# Reading mutations in a minibinder against pseudouridine synthase B

Target sequence: METSIYTGLKFTTSEVNQNFKIKAHTTNKSGKNLNTLLGVSGLIKLVGVEFANKFIERAFNSGQDKHTSKLRSGVRVTFYSH

Starting binder: SLLDSLLGILVKGEPDGSAERLAGKYIQLYIVLNHEIERALRSRSPRRGIRRLERILNRHARRLERARGSPDAMERVIDETIDELED

The two are predicted to dock like this:
């Protein structure tokens, strides 16, 4: 029972989640390193479908166990291959 | 989830045309809010802690809507929200 709930997403959520674990990282104002899991729905909610497609495509195309996209705020989004 | 519910107070719908510029700020907000929720739930008064986070988000939600269309203003609102959440 897999459904695509996002118009314009080039991948199924099942396909992405079966291939990757997605984490985001930042440093807070106290200097502590923080991270959280995003999942595909979290990524889309935060960066929109267009950028989500780009991040996912880059991760698939990298062929690496680990692919990091850096954003101008200093936030890093890492796709970890299963 | 509680994170999705609280985040939804401030960030409604998908980001629009300033997506790359604001994406990092939205992700930063998400990470910080998740951390602060976990802190509140482990505190002696979890309900009070969550209500504090909710009040902060509600206050800034109106500011963010008024800032829509100005990436500079939106970044400023998000930065101030993050700063206050971390207090």

The target is ribosomal large subunit pseudouridine synthase B from unclassified Caudoviricetes, possibly a single domain of it. The 87-residue binder lays helix 2 across a largely nonpolar patch that includes target L34, L38, L46, V47 and V75. At the edges, binder D4 forms a salt bridge with target K45, and the binder's acidic C-terminal end meets target K29.

All structures and effects here are computed, and none has been confirmed by experiment. Each trial mutates the parent sequence, meaning the best binder so far, and is compared with it.

## Trial 1: E14K

Binder E14 sits in a loop with no lasting hold on the target. What does reversing its charge do?

Prediction: The variant ranks lower. K14 finds no partner either, and the binder's salt bridges to target K45 and K29 from D4 and D83 disappear. Local contacts do not explain the result.

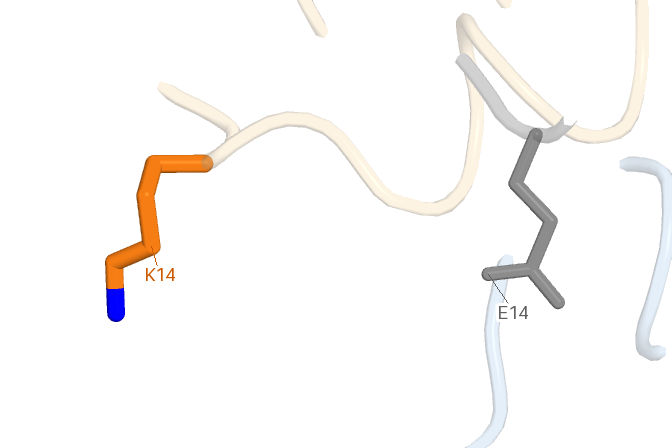
E14K with the old binder laid onto the new pose, old side chain gray and new orange; target residues, otherwise blue, are too distant to be drawn. These views use one predicted model apiece and draw its polar contacts as dashes; some don't hold up in repeat predictions, and the text doesn't count them.

## Trial 2: E14R + I50L

Neither binder E14 nor I50, in helix 3, reliably touches the target. How do arginine and leucine fare?

Prediction: The calculation disfavors the pair. R14 hydrogen-bonds to the backbone of target K45, while L50 stays out of contact. Losses elsewhere, including binder D4's salt bridge, may outweigh the new bond.

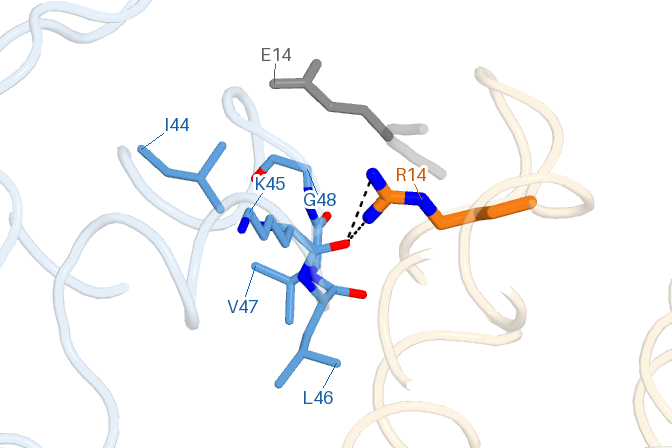
E14R near target residues I44 through G48, with the old binder laid onto the new pose.

## Trial 3: G24I + Y30F

In helix 2, binder G24 grazes target L71, S73 and V75, while Y30 rests against target T36, L38 and L46. What follows from adding bulk at one and removing a hydroxyl from the other?

Prediction: The pair is predicted to destabilize the complex greatly. I24 meets target L71, R72 and V75, but F30 keeps only T36. Isoleucine may wedge the helix away, though the missing hydroxyl could also matter.

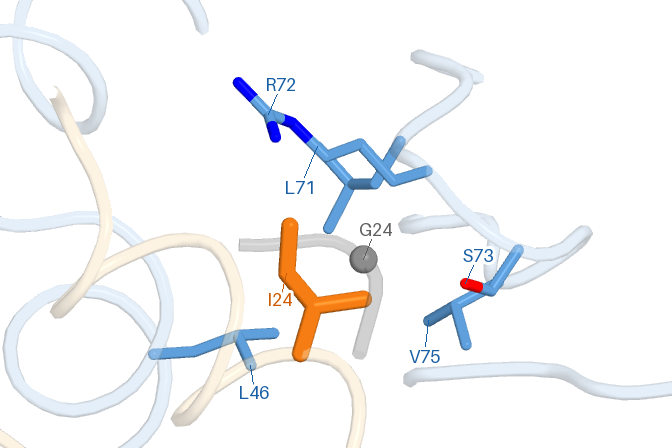
G24I with target L46, L71, R72, S73 and V75.

## Trial 4: P15S + G24R

Binder P15, in the loop, leans on target K45 and L46, and G24 skims target L71, S73 and V75. How does the interface take serine and arginine?

Prediction: This variant ranks far worse, and its placement is too uncertain to read contacts from. Both enlargements of G24 accompany large losses, suggesting tight space, but neither is tested alone.

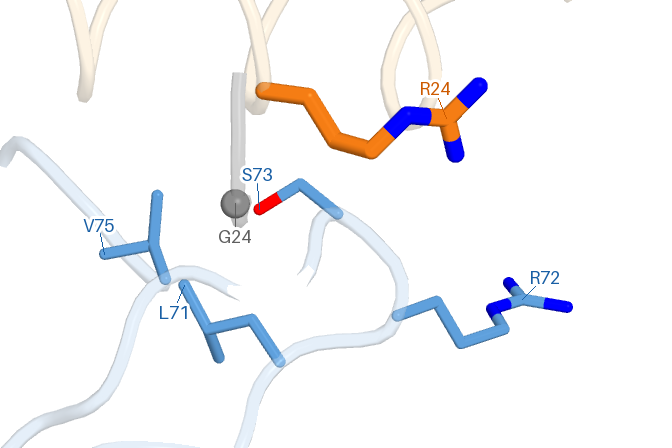
G24R with target L71, R72, S73 and V75.

## Trial 5: E14Q + Y26L

Binder E14 has no regular partner, and Y26 in helix 2 lies against target L46. What happens with a neutral amide and a smaller hydrophobe?

Prediction: The ranking is essentially unchanged, and the parent sequence stays. Q14 brushes target K45, L46 and G48, and L26 only just reaches L46. A new contact between binder I27 and target L71 may help offset the losses.

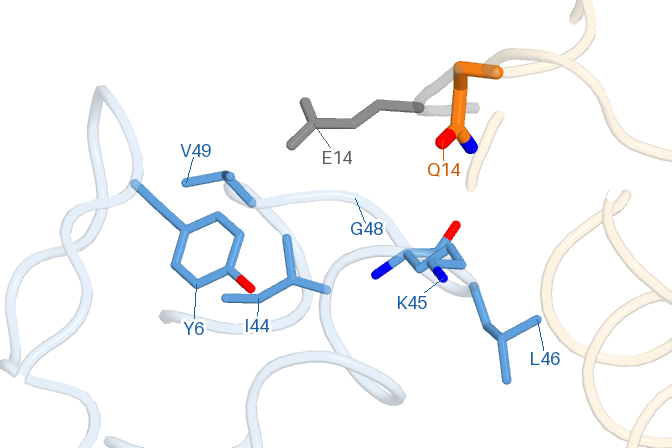
E14Q with target Y6, I44, K45, L46, G48 and V49.

## Trial 6: I31V

Binder I31, in helix 2, presses against target strand residues A24, H25, T26, L34 and N35. What does removing one carbon do?

Prediction: Valine is predicted to boost binding, and I31V enters the parent sequence. V31 trades target H25 for T36, while binder I27 reaches target L71 and binder N34 settles against target T36. A shorter, still nonpolar side chain probably lets the helix sit more snugly.

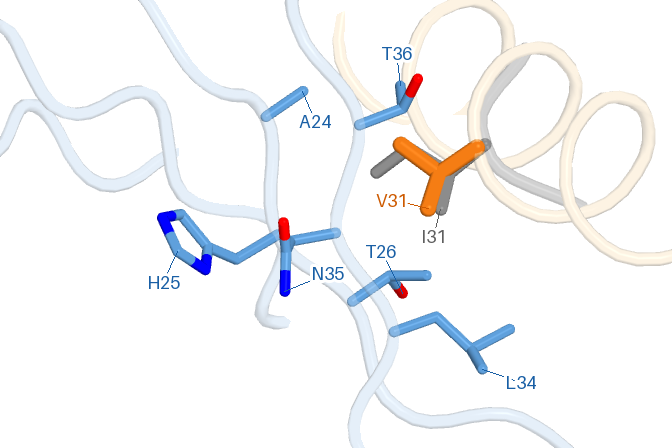
I31V with target A24, H25, T26, L34, N35 and T36.

## Trial 7: Q28E

Binder Q28, in helix 2, contacts target T26 and V75. How does an acid of similar shape compare?

Prediction: It ranks much lower. E28 keeps target T26 but loses V75, and binder P15 leaves target K45 and L46. A charge is costly to shield from water, which may make glutamate a poor neighbor for this partly nonpolar surface.

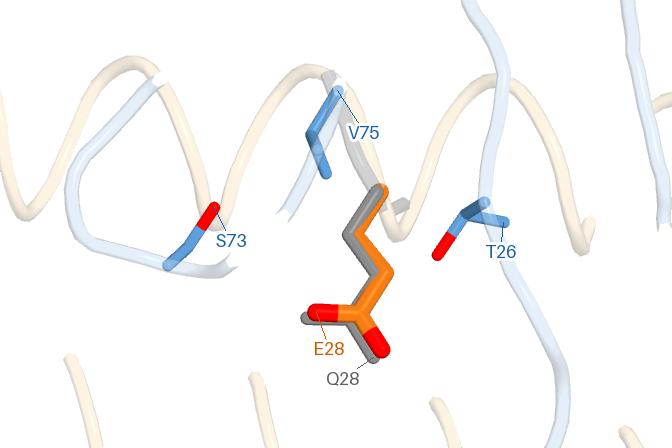
Q28E with target T26, S73 and V75.

## Trial 8: Y26A

The ring of binder Y26 rests on target L46. What is the effect of trimming it to a methyl group?

Prediction: The mutation is predicted to diminish binding. A26 hardly reaches target L46, and although binder L7 now meets that leucine, binder N34 loses its hydrogen bond to target T36. Alanine probably covers too little nonpolar surface.

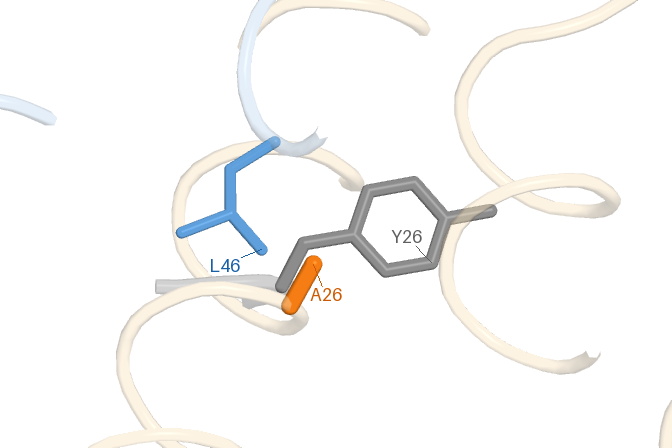
Y26A with target L46.

## Trial 9: E20L

Binder E20, early in helix 2, lies against target F51. How does leucine do beside this aromatic ring?

Prediction: Leucine is disfavored. It touches both target F51 and L71, but binder P15 and Y26 let go of target L46. The local gain may come at the expense of the neighboring fit.

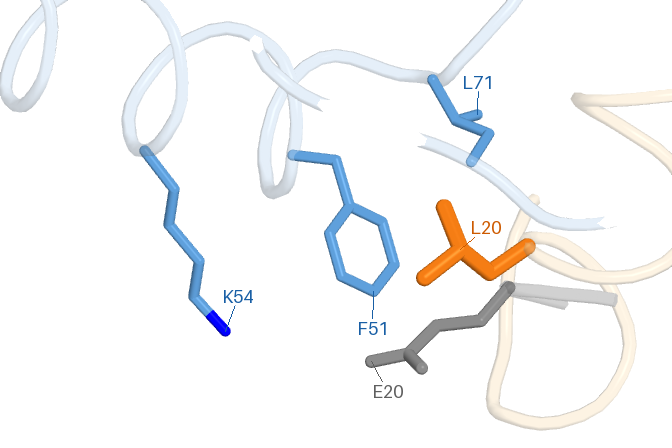
E20L with target F51, K54 and L71.

## Trial 10: Q28E + P71V

Binder Q28 touches target T26 and V75, whereas binder P71, in helix 4, has no consistent target contact. What comes of mutating both?

Prediction: A large destabilization of the complex is predicted. E28 now meets target L34 instead, and V71 remains unengaged. Q28E alone already carries a large penalty, so it is the likely cause.

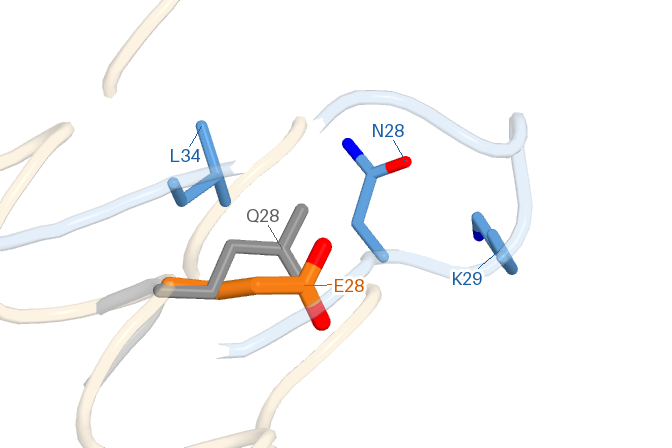
Q28E with target N28, K29 and L34, the old binder laid onto the new pose.

## Trial 11: E14K + E75G

In the current parent sequence, binder E14 grazes target Y6, I44, K45 and V49, and E75 in helix 4 forms a salt bridge with target R72. What does replacing both acids do?

Prediction: The pair ranks higher and is carried forward. K14 only brushes target I5, and G75 loses the bridge, but binder Q28 now hydrogen-bonds to target R72 and binder I27 reaches target V77. Releasing the arginine may permit this arrangement. E14K alone ranked lower on an earlier parent sequence, yet E75G is never isolated, so the credit is uncertain.

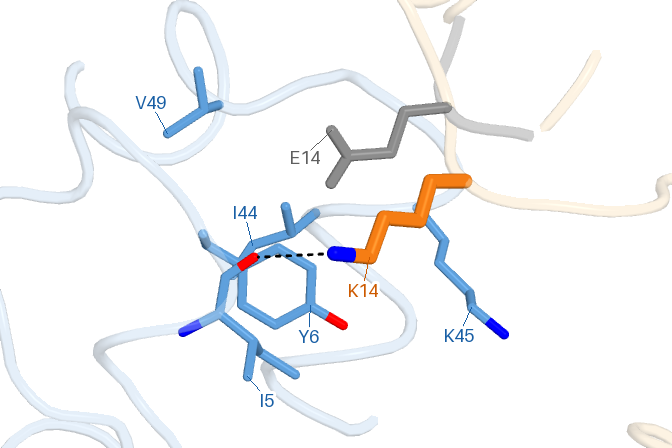
E14K with target I5, Y6, I44, K45 and V49.

## Trial 12: G8N

Binder G8, in helix 1, makes no persistent contact with the target. What does asparagine bring?

Prediction: The variant ranks worse, although N8 hydrogen-bonds to target K45, binder V11 meets the same lysine, and binder K14 meets target L46. These gains leave the decline unexplained.

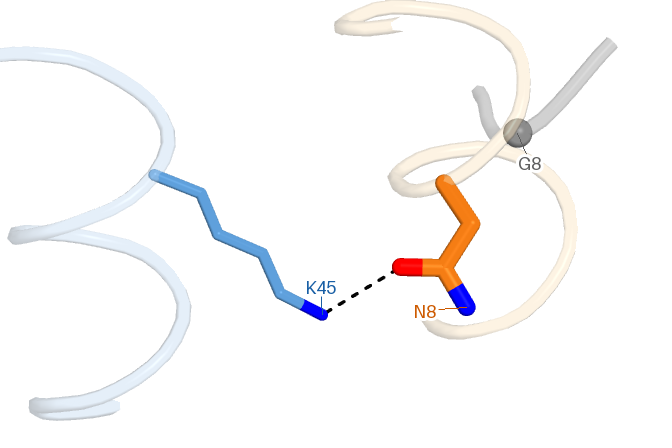
G8N with target K45.

## Trial 13: Y26A

Binder Y26 still lies against target L46. How does alanine fare now that the parent sequence carries K14 and G75?

Prediction: The calculation again disfavors it. This time A26 does contact target L46, as does binder L7, but a methyl group presumably cannot replace the ring's broad surface.

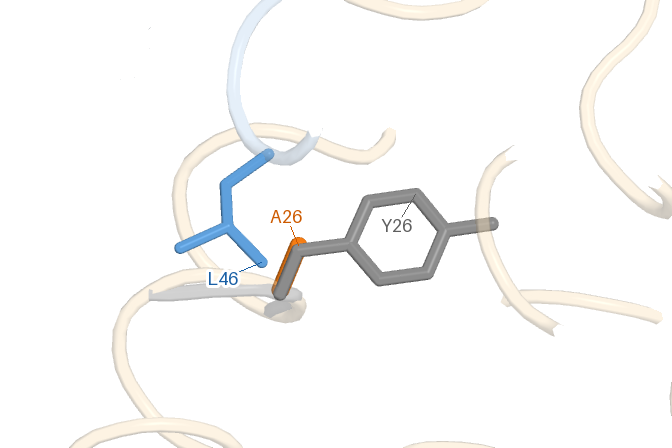
Y26A beside target L46.

## Trial 14: V11A + Q28E

Binder V11, in helix 1, has no stable target partner. Binder Q28 touches target T26 and V75 and hydrogen-bonds to R72. What do alanine and glutamate do here?

Prediction: Binding is predicted to diminish sharply. A11 stays out of contact, and E28 retains only target V75, forming no salt bridge with R72. This fits the earlier penalty for an acid at 28.

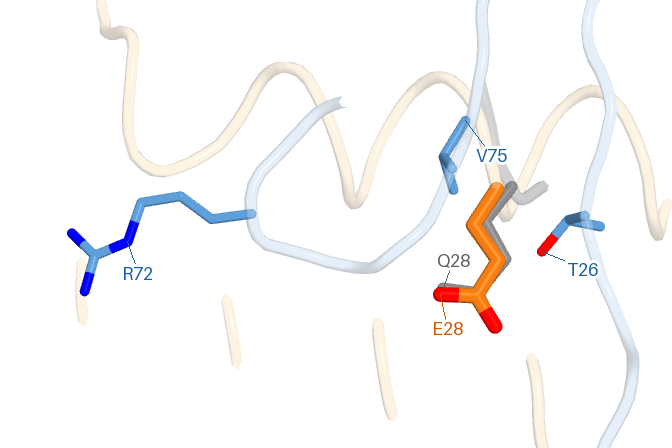
Q28E with target T26, R72 and V75.

## Trial 15: A23F + E86W

Binder A23, in helix 2, nestles against target V47 and F51, and E86 in helix 4 contacts target N28 and K29. What happens when both become aromatic?

Prediction: The variant ranks far lower, and the binder docks differently. F23 loses its hold, W86 lies against target T26, T27, N28 and L34, and binder I27 leaves target V47 and V77. Either ring could be displacing the binder.

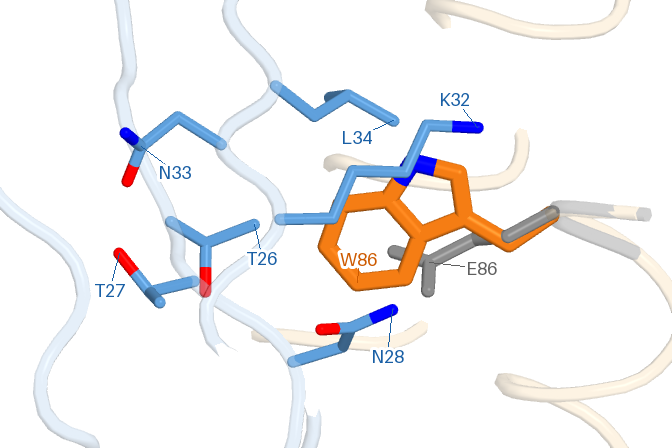
E86W with target T26, T27, N28, K32, N33 and L34, the old binder laid onto the new pose.

## Trial 16: A19T + Y26A

Binder A19, in the loop before helix 2, has no dependable target contact, while Y26 touches target L46. How does this combination compare?

Prediction: It is predicted to destabilize the complex. T19 finds no partner, and A26 merely skims target L46. The outcome resembles Y26A alone, so it says little about threonine.

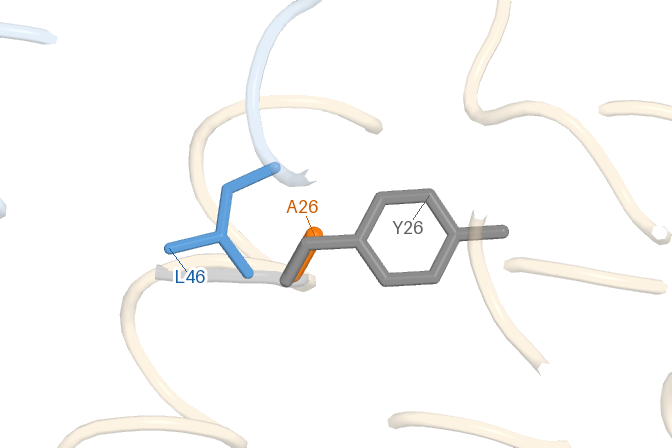
Y26A next to target L46.

## Trial 17: K14R + A19T

In the binder's loop, K14 brushes target I5 and A19 is unengaged. What follows from arginine and threonine?

Prediction: The calculation favors the pair, which joins the parent sequence. R14 hydrogen-bonds to the backbone of target K45 and L46, T19 grazes target F51, and binder L7 and V11 meet target K45. Arginine's several hydrogen-bond donors may anchor the loop. However, it is not isolated here, and it also appears in the disfavored trial 2, so context seems to matter.

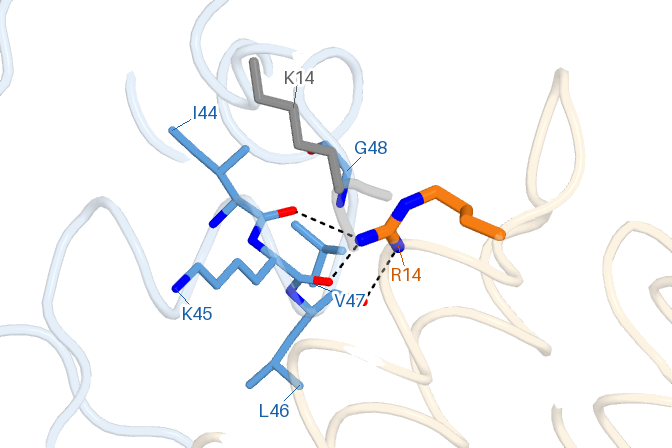
K14R near target residues I44 through G48, with the old binder laid onto the new pose.

## Trial 18: T19I + Y26W

Binder T19 lightly touches target F51, and Y26 rests on target L46. What do larger hydrophobes do?

Prediction: The pair ranks much worse. I19 and W26 only graze those same partners, while binder L7 and V11 lose target K45. Tryptophan may crowd out helix 1, though isoleucine could share responsibility.

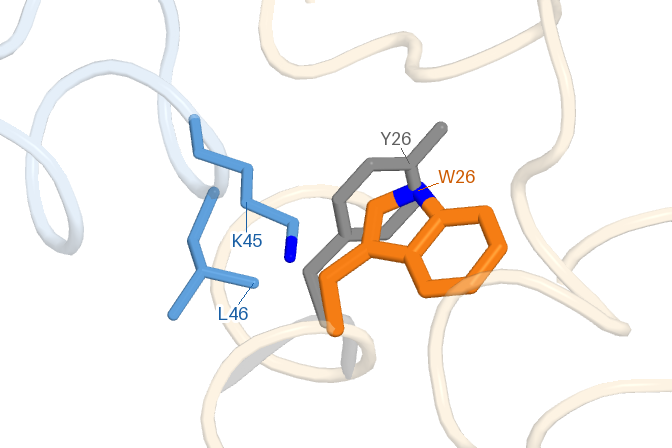
Y26W with target K45 and L46.

## The resulting binder

The best design comes from trial 17 and carries E14R + A19T + I31V + E75G. It ranks far higher than the starting binder, and its interface is modelled with confidence.

Final sequence: SLLDSLLGILVKGRPDGSTERLAGKYIQLYVVLNHEIERALRSRSPRRGIRRLERILNRHARRLERARGSPDAMGRVIDETIDELED

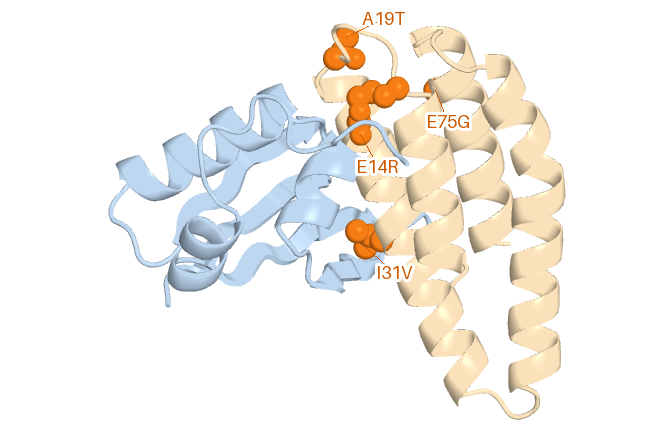
The whole final complex, target pale blue and binder pale orange, with side chains that differ from the start as orange spheres.

## What the predictions favor against this target

The predictions favor a closely fitted helix 2. Binder I27 and Y30 cover the nonpolar patch around target L46, with A23 against target V47, although I27 is never varied. At binder position 31, valine suits the target's strands better than isoleucine. Position 26 needs a substantial side chain beside target L46: tyrosine serves, and leucine appears tolerable in the one pairing tried. Position 28 favors neutral glutamine, which can hydrogen-bond to target R72.

Polar contacts frame this core. Binder N34 bonds to target T36, and binder D83, E86 and D87 gather around target K29. Arginine at 14, bonding to the backbone of target K45 and L46, and glycine at 75 are each favored only as part of a combination.

The calculations argue most clearly against glutamate at binder position 28 and alanine at 26, and also against E20L and G8N. Bulky residues at 23, 24 and 86, and tryptophan at 26, are suspect on the evidence of paired mutations only. Across these trials, an added contact is no guarantee of stronger predicted binding.